# Nanobody design against archaeal ribosomal protein S17

The target is the archaeal 30S ribosomal protein S17, a component of the small ribosomal subunit.

Target sequence: MATKARKKEAEKNSGKKEAKETESVSCNDIKCPFHGTLSVRGRTFEGRVIKKFPKRAVIEFERVVYSKKYERYSKARTRIHAKLPDCLSSSVKVGDYIQVRECRPLSKIIRFVVLKKTESGKDEKPAGAEK

The binding site is rich in basic residues. Its strands carry Lys51, Phe53, Arg56, Arg79 and His81, while loops contribute Lys31, Pro54, Lys55, Lys108 and Ile109. The binder is a 119-residue nanobody.

Starting sequence: EVQLVESGGGVVQPGGSLRLSCAASGSSYRFDVSAWYRQAPGKQRELVALIEGNGDIYSADSVKGRFTISRVNAKDTVYLQMNSLRPEDTALYYCYMDRMGYHGDDEYWGQGTLVTVSS

Predicted starting complex, target first:
């Protein structure tokens, strides 16, 4: 009279992905580097989010470049358009610092994907007010 | 200079349909993002639906299955087909288009077209 346990596992599909990613919400994004099939390789950059859409984040940062002709260093701004995985879409906001890494071209301009948030923006509330 | 001209708003009964359109005049640019936003009285502006240059589509959960965004590139026109309209869909609807580049963005907003759903 105790054979009910054999057949019930197929009905509990809501817990199929409770491993390490339970903190980031469920994700069915086939182009997610964590939950889908997107491979990442190449350079990694970090920058402040200047614009955000549900599936895209744009970062900007400064980098130092060497001018061989003038034998000096200068600064250049670089803007990167990155795929925003669905699992990160709600947690990433304009002003945050995020890490992106190269992936296969997803569009003419999108060749990076967001991996994680590294710092919250300046609008973050004073969390230690009651220290 | 690019101007976004919206049309198709009006008054409709619950359960009815409307089709909003937004044409980009004076544009020879390609837009990476086209979208519809809405703002109801006393509420913040919210994204309703978005289509990217590669055809990827997003719709807010509150309108999934009822609203469909589309684009006709030859006319630089974005549409929002609104079906099964509800009183809570009453809002001012704004067209948004964005051309993203490596050295800046060009964001354009329409003036808004009013949709009222009431009996």
């Amino acid at each position: 009279m105790a054979t009910k346990a054999r057949k019930k596992e197929a009905e509990k599909n809501s817990g199929k992905k409770e491993a390490k990613e339970t903190e980031s919400v469920s994700c069915n994004d086939i182009k997610c580097p964590f939950h889908g099939t997107l491979s990442v390789r190449g350079r990694t950059f970090e920058g402040r989010v200047i614009k955000k859409f549900p599936k895209r984040a744009v970062i900007e940062f400064e980098r130092v470049v060497y001018s061989k002709k003038y034998e000096r260093y200068s600064k250049a701004r670089t803007r990167i358009h990155a795929k925003l995985p669905d699992c990160l879409s709600s947690s990433v906001k304009v002003g945050d610092y995020i890490q992106v890494r190269e992936c296969r071209p997803l569009s003419k301009i999108i060749r990076f994907v967001v991996l994680k948030k590294t710092e919250s923006g300046k609008d973050e509330k004073p969390a230690g007010a009651e220290k | 200079e690019v101007q976004l001209v919206e049309s198709g708003g009006g008054v409709v009964q619950p359960g009815g349909s409307l089709r909003l359109s937004c044409a980009a005049s004076g544009s020879s640019y390609r837009f990476d993002v086209s979208a519809w936003y809405r703002q109801a009285p006393g509420k913040q502006r919210e994204l309703v639906a978005l289509i990217e240059g590669n055809g990827d589509i997003y719709s807010a959960d509150s309108v999934k299955g009822r609203f469909t965004i589309s684009r006709v590139n030859a006319k630089d026109t974005v549409y929002l087909q609104m079906n099964s309209l509800r009183p809570e869909d009453t809002a001012l609807y704004y067209c948004y288009m964005d051309r993203m580049g490596y050295h800046g963005d060009d964001e354009y907003w329409g003036q808004g077209t009013l949709v009222t759903v009431s009996s």

Numbering runs sequentially along each chain and follows no antibody scheme. All structures and outcomes here are computed predictions of the interface, not measurements. Each candidate is made from, and compared with, the best design so far, called the baseline.

## CDR2 and CDR3 across the site

The first candidate is D105I, which replaces a CDR3 aspartate that forms a salt bridge with the target's Lys51. If tested, it should come out far behind the baseline. The model finds no reliable binding pose, so new contacts are unknown. Isoleucine cannot pair with lysine's charge, which may be the cost in this setting.

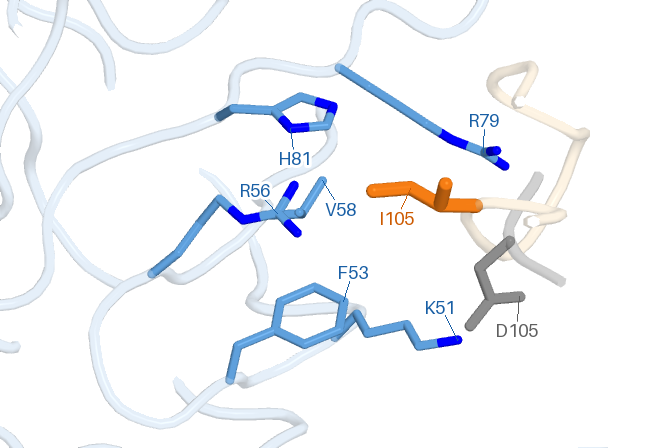
D105I near the target's Lys51, Phe53 and Arg79, with the old side chain gray, the new one orange and target residues blue. Throughout, dashed lines are the polar contacts of just the one model drawn; the description keeps to bonds found in a majority of the models.

Next, E52R and Y58I alter CDR2, where Glu52 forms a salt bridge with the target's Arg56 and Tyr58 rests against its Pro54. The predicted outcome is a greatly destabilized complex. No dependable pose emerges. Placing arginine opposite arginine plausibly turns attraction into repulsion, though the loss of the tyrosine ring could also contribute.

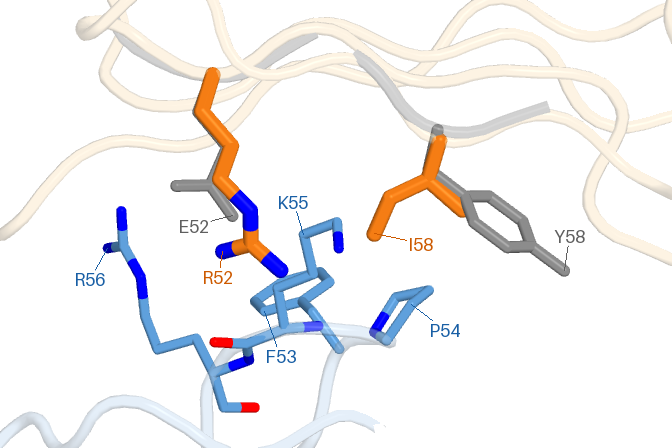
E52R and Y58I laid onto the baseline pose, with the target's Pro54 and Arg56.

L50F enlarges a CDR2 leucine lying against the target's Phe53, and G101N replaces a CDR3 glycine whose backbone hydrogen-bonds to the target's His81. The model suggests that the pair leaves affinity much lower than before. The binder's placement is uncertain. Crowding at Phe53 and lost backbone freedom in CDR3 are both possible causes.

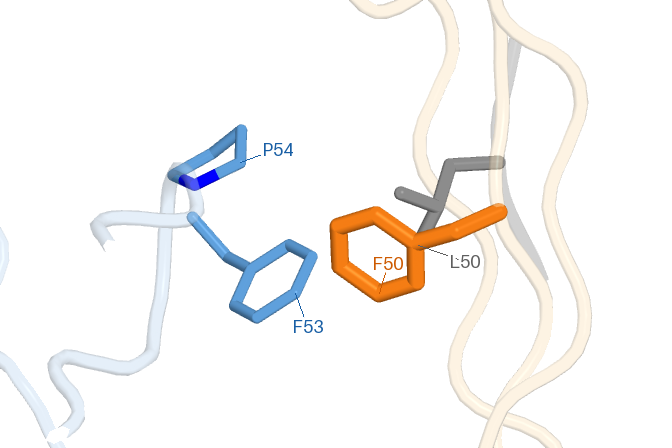
L50F beside the target's Phe53 and Pro54.

L50W puts a still larger ring at the same Phe53 contact, together with G104R at a CDR3 glycine that only grazes the target's Arg79. This candidate is expected to fall behind the baseline. Again the pose is unresolved. Tryptophan may be too bulky, and the added arginine may be repelled by the basic surface.

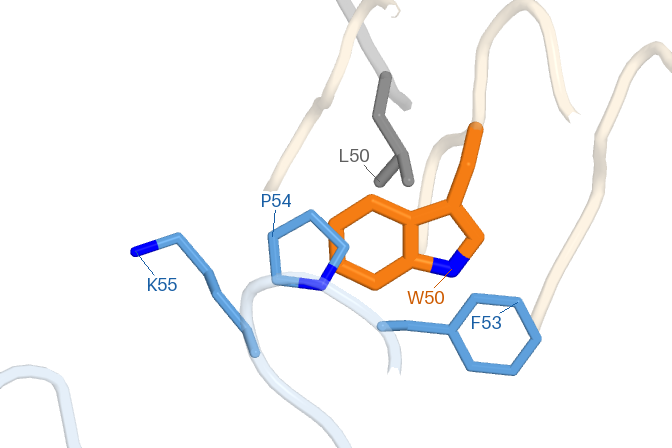
L50W beside the target's Phe53, Pro54 and Lys55.

## The Lys51 and Arg56 surface

N54D, D98Y and E107D come together. Asn54 in CDR2 has no consistent target contact, while Asp98 and Glu107 in CDR3 both form salt bridges with the target's Lys51. The computed outcome is a more stable complex, and this candidate becomes the baseline.

Asp54 now pairs with the target's Lys31, Asp107 keeps the bridge to Lys51, and Tyr98 lies against Lys51, Phe53 and His81. Elsewhere, the binder's Asp32 gains a backbone hydrogen bond with Arg56, Tyr96 hydrogen-bonds to Lys51, and Met100 reaches Ile109. Met100 leaves Phe53, Gly101 loses its bond to His81, and Asp105 lets go of Lys51, so that bridge is dispensable here. Trading a surplus acid for aromatic packing while engaging another lysine may explain the gain, but no edit is isolated.

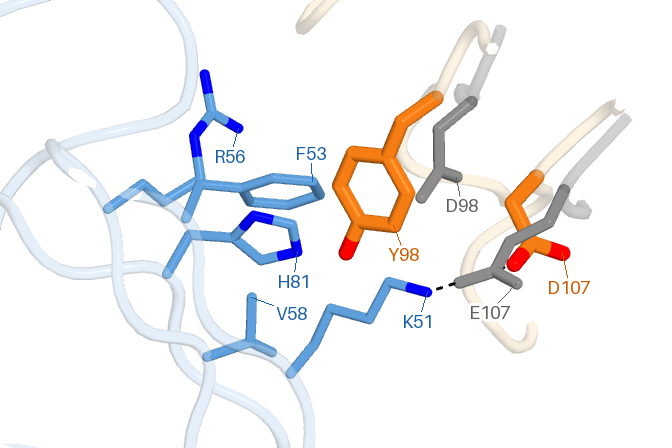
D98Y and E107D with the target's Lys51, Phe53 and His81.

Y58L, Y98V and G104D remove the rings that touch the target's Pro54 and its Lys51, Phe53 and His81, and add an acid near its Arg79. The model suggests that affinity ends up far lower. It gives no trustworthy pose. The smaller side chains probably cover less of the target, although the aspartate's effect cannot be separated out.

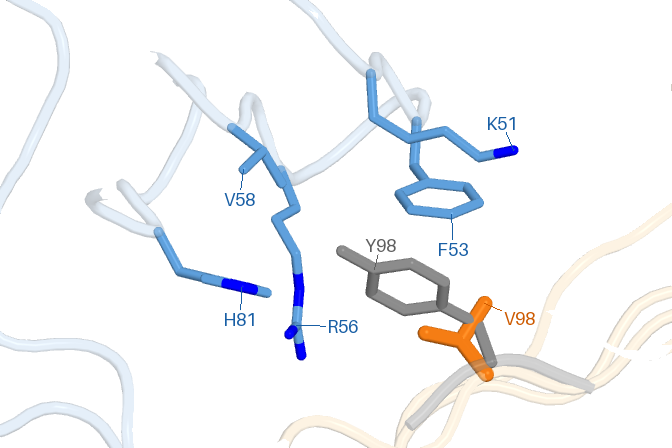
Y98V laid onto the baseline pose, with the target's Lys51, Phe53 and His81.

E52P replaces the acid paired with the target's Arg56, and Y98G strips away the side chain lying across Lys51, Phe53 and His81. If tested, the pair should trail the baseline by a wide margin. With no settled pose, the cause is open: a salt bridge and a packing surface go at once, and proline may also distort CDR2.

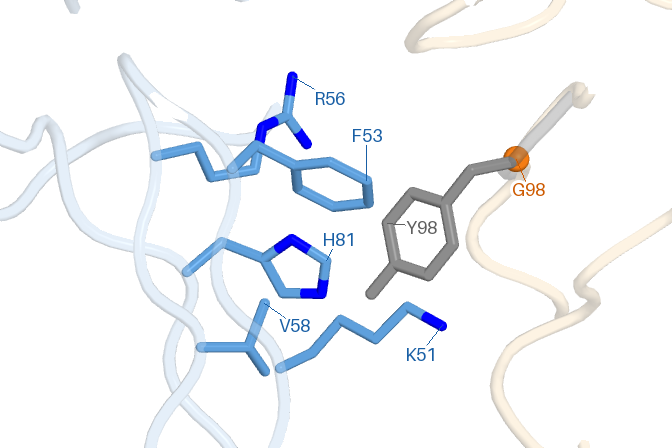
Y98G laid onto the baseline pose, with the target's Lys51, Phe53 and Arg56.

R30G removes a CDR1 arginine with no regular target contact, while Y98D returns the same tyrosine to its original aspartate. The predicted outcome is a less stable complex. Gly30 makes no steady contact either, and Asp98 now pairs with the target's Arg56. The binder's Asp105 comes against Arg79, and Asp32 loses its backbone bond with Arg56. A salt bridge seems a poor substitute for the ring at position 98, though R30G may share the cost.

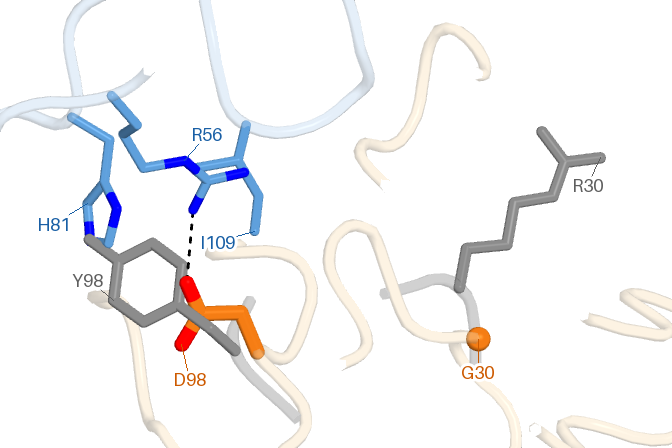
Y98D and R30G with the target's Arg56, His81 and Ile109, the earlier binder laid onto the new pose.

## Contacts with Pro54, Arg56 and His81

R30K swaps the same CDR1 arginine for lysine, and Y58F removes the hydroxyl from the ring on the target's Pro54. The model suggests that affinity stays about where it was, so the baseline stands. Phe58 still meets Pro54, and Lys30 sits near the like-charged Lys108 of the target. The ring appears sufficient at position 58 without its hydroxyl.

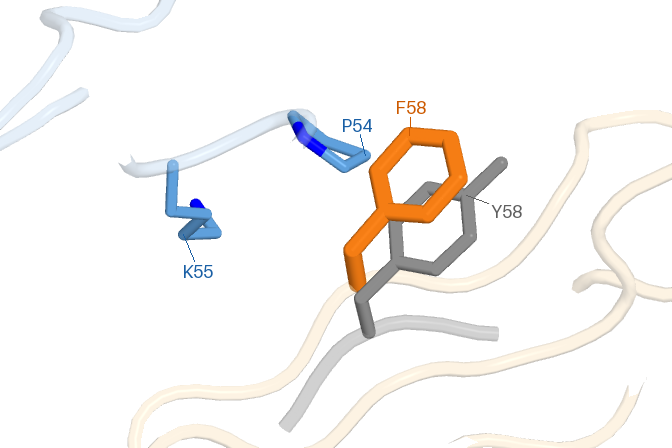
Y58F beside the target's Pro54 and Lys55.

D32F replaces the CDR1 aspartate that has a backbone hydrogen bond with the target's Arg56, and D107W replaces the acid paired with its Lys51. This candidate is predicted to finish far behind the baseline. The model cannot place it with confidence. Exchanging acids for large, uncharged rings probably suits these basic neighbors poorly, but either edit could dominate.

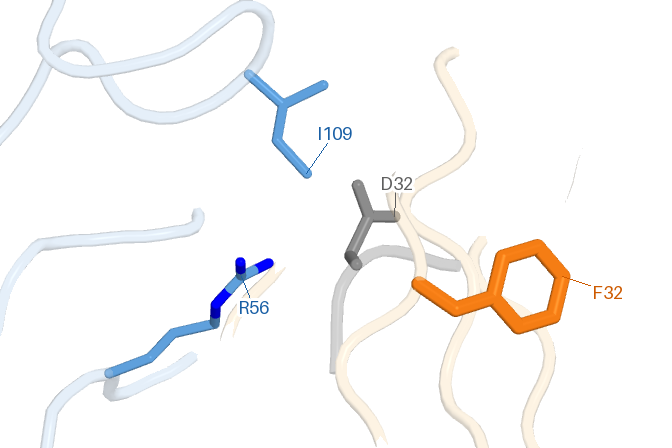
D32F laid onto the baseline pose, with the target's Arg56 and Ile109.

M100S, made alone, shortens a CDR3 methionine that sits against the target's His81 and Ile109. The computed outcome is a stabilized complex, and the edit is carried forward. Ser100 only brushes those residues, so added contact does not explain the gain. A small polar side chain may simply fit this spot with less strain than a long, flexible one.

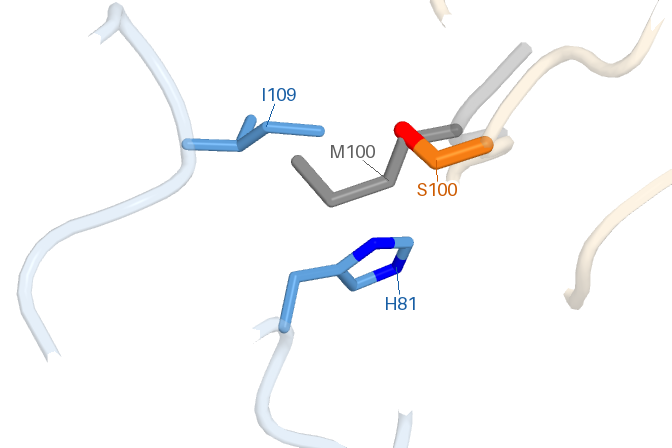
M100S beside the target's His81 and Ile109.

## Around Phe53

Y96F removes the hydroxyl from a CDR3 tyrosine that hydrogen-bonds to the target's Lys51 and packs against its Phe53. The model suggests that affinity is essentially unchanged, and the baseline keeps Tyr96. Phe96 holds the Phe53 contact without the hydrogen bond, which implies that the bond adds little.

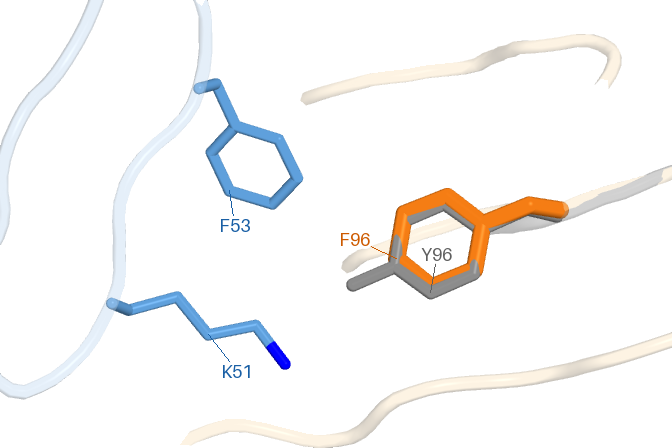
Y96F with the target's Lys51 and Phe53.

L50F returns, now with Y98T. Both old residues contact the target's Phe53, and Tyr98 also covers Lys51 and His81. If tested, this candidate should land well short of the baseline. Phe50 touches Phe53 and Pro54, but Thr98 scarcely reaches Phe53. The binder's Asp32 trades its backbone bond with Arg56 for a salt bridge, and Glu52 loses contact with Lys55. Lost packing at position 98 is the likely cause, although a ring at position 50 has also appeared only in candidates predicted to be weaker.

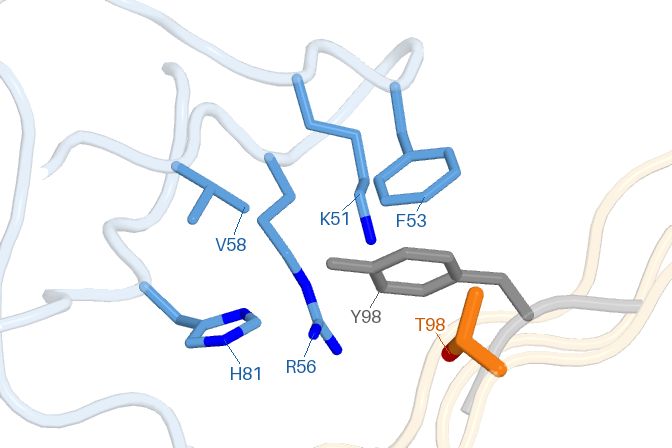
Y98T with the target's Lys51, Phe53 and His81.

D54P removes the acid paired with the target's Lys31, and Y96L replaces the tyrosine touching its Lys51 and Phe53. The predicted outcome is a strongly destabilized complex. Pro54 of the binder makes no lasting contact, and Leu96 hardly meets Phe53. Leu50 gains contact with the target's Pro54, while Asp32 loses its backbone bond with Arg56 and Glu52 leaves Lys55. Since phenylalanine is tolerated at position 96, the missing ring, the missing Lys31 bridge or both probably account for the drop.

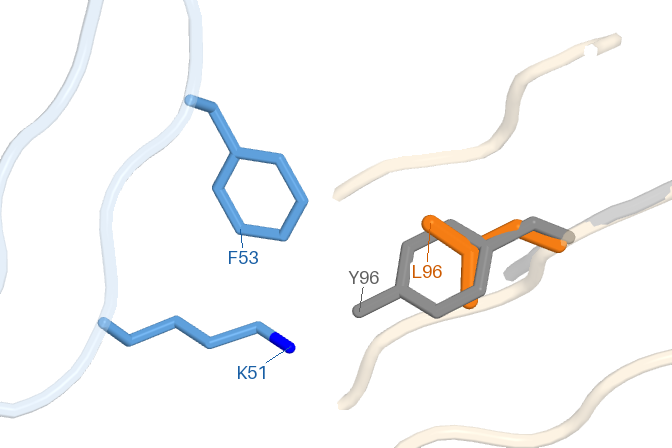
Y96L with the target's Lys51 and Phe53.

## The rim of the site and CDR1

G53A in CDR2 and H103Y in CDR3 change residues that have no steady contact with the target. The model suggests that the pair leaves affinity higher than before, and both edits join the baseline. Ala53 just grazes the target's Arg56, Tyr103 still has no steady partner, and the binder's Val33 now packs against Arg56. These contacts explain little, though alanine may help by stiffening CDR2.

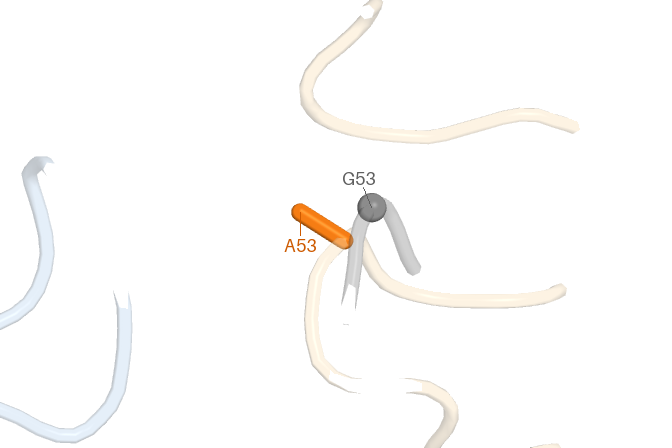
G53A, with no target residue close enough to be drawn.

V33I extends the CDR1 valine lying against the target's Phe53 and Arg56, and G104Y adds a ring at the glycine that skims its Arg79. If tested, the candidate should come out ahead of the baseline, so both edits are kept. Ile33 has the same partners as valine, and Tyr104 remains only lightly in touch with Arg79.

Nearby, the binder's Ser100 gains a hydrogen bond to Arg56, Asp32 exchanges its backbone bond for a salt bridge with Arg56, and Asp56 comes against Lys31. Glu52 leaves Lys55, and Asp105 loses a hydrogen bond to His81. A fuller fit around Arg56 may be the reason for the gain, but neither edit is tried alone.

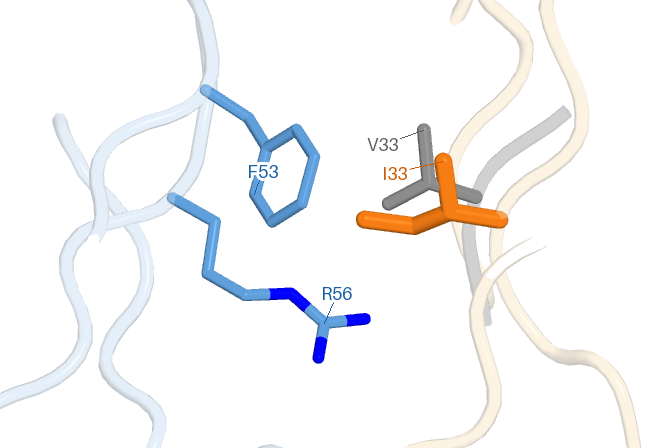
V33I with the target's Phe53 and Arg56.

## The resulting design

The overall best carries V33I, G53A, N54D, D98Y, M100S, H103Y, G104Y and E107D. It is predicted to bind far better than the starting nanobody, with a confidently modelled interface.

Final sequence: EVQLVESGGGVVQPGGSLRLSCAASGSSYRFDISAWYRQAPGKQRELVALIEADGDIYSADSVKGRFTISRVNAKDTVYLQMNSLRPEDTALYYCYMYRSGYYYDDDYWGQGTLVTVSS

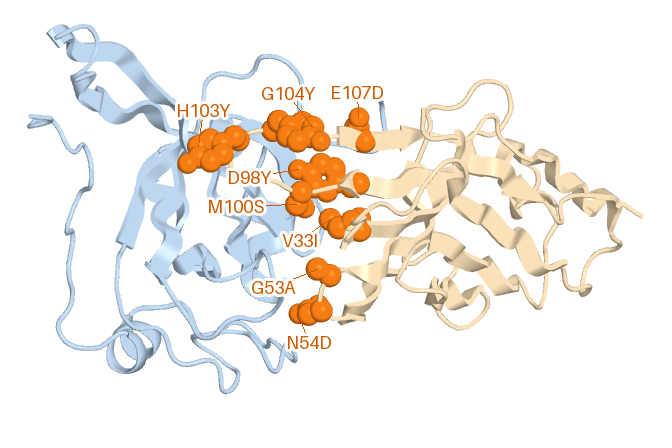
The final complex, with the target pale blue, the binder pale orange and side chains that differ from the start as orange spheres.

## What the target wants

The predictions favor a hydrophobic and aromatic center surrounded by acids. The target's Phe53 is covered by the binder's Ile33, Leu50, Tyr96 and Tyr98, and its Pro54 by Leu47 and Tyr58. Position 98 appears to need a large ring, since every candidate that shrinks it fares worse, albeit always alongside other edits. Positions 58 and 96 accept either tyrosine or phenylalanine.

Around that center, binder acids meet target bases: Asp32 and Glu52 pair with Arg56, Asp54 with Lys31, Asp56 with Lys31 and Lys83, Asp105 with Arg79, and Asp107 with Lys51. At position 100, serine is favored over methionine, the clearest gain from a single edit. The backbones of Gly101 and Tyr102 hydrogen-bond to the target's His81 and Arg79.

The predictions discourage replacing the paired acids with hydrophobic residues or proline, and adding positive charge opposite Arg56 or Arg79. They also argue against losing the rings at positions 58, 96 and 98, or enlarging Leu50 to an aromatic. Most of these warnings rest on combined edits, so they are less certain for any one position.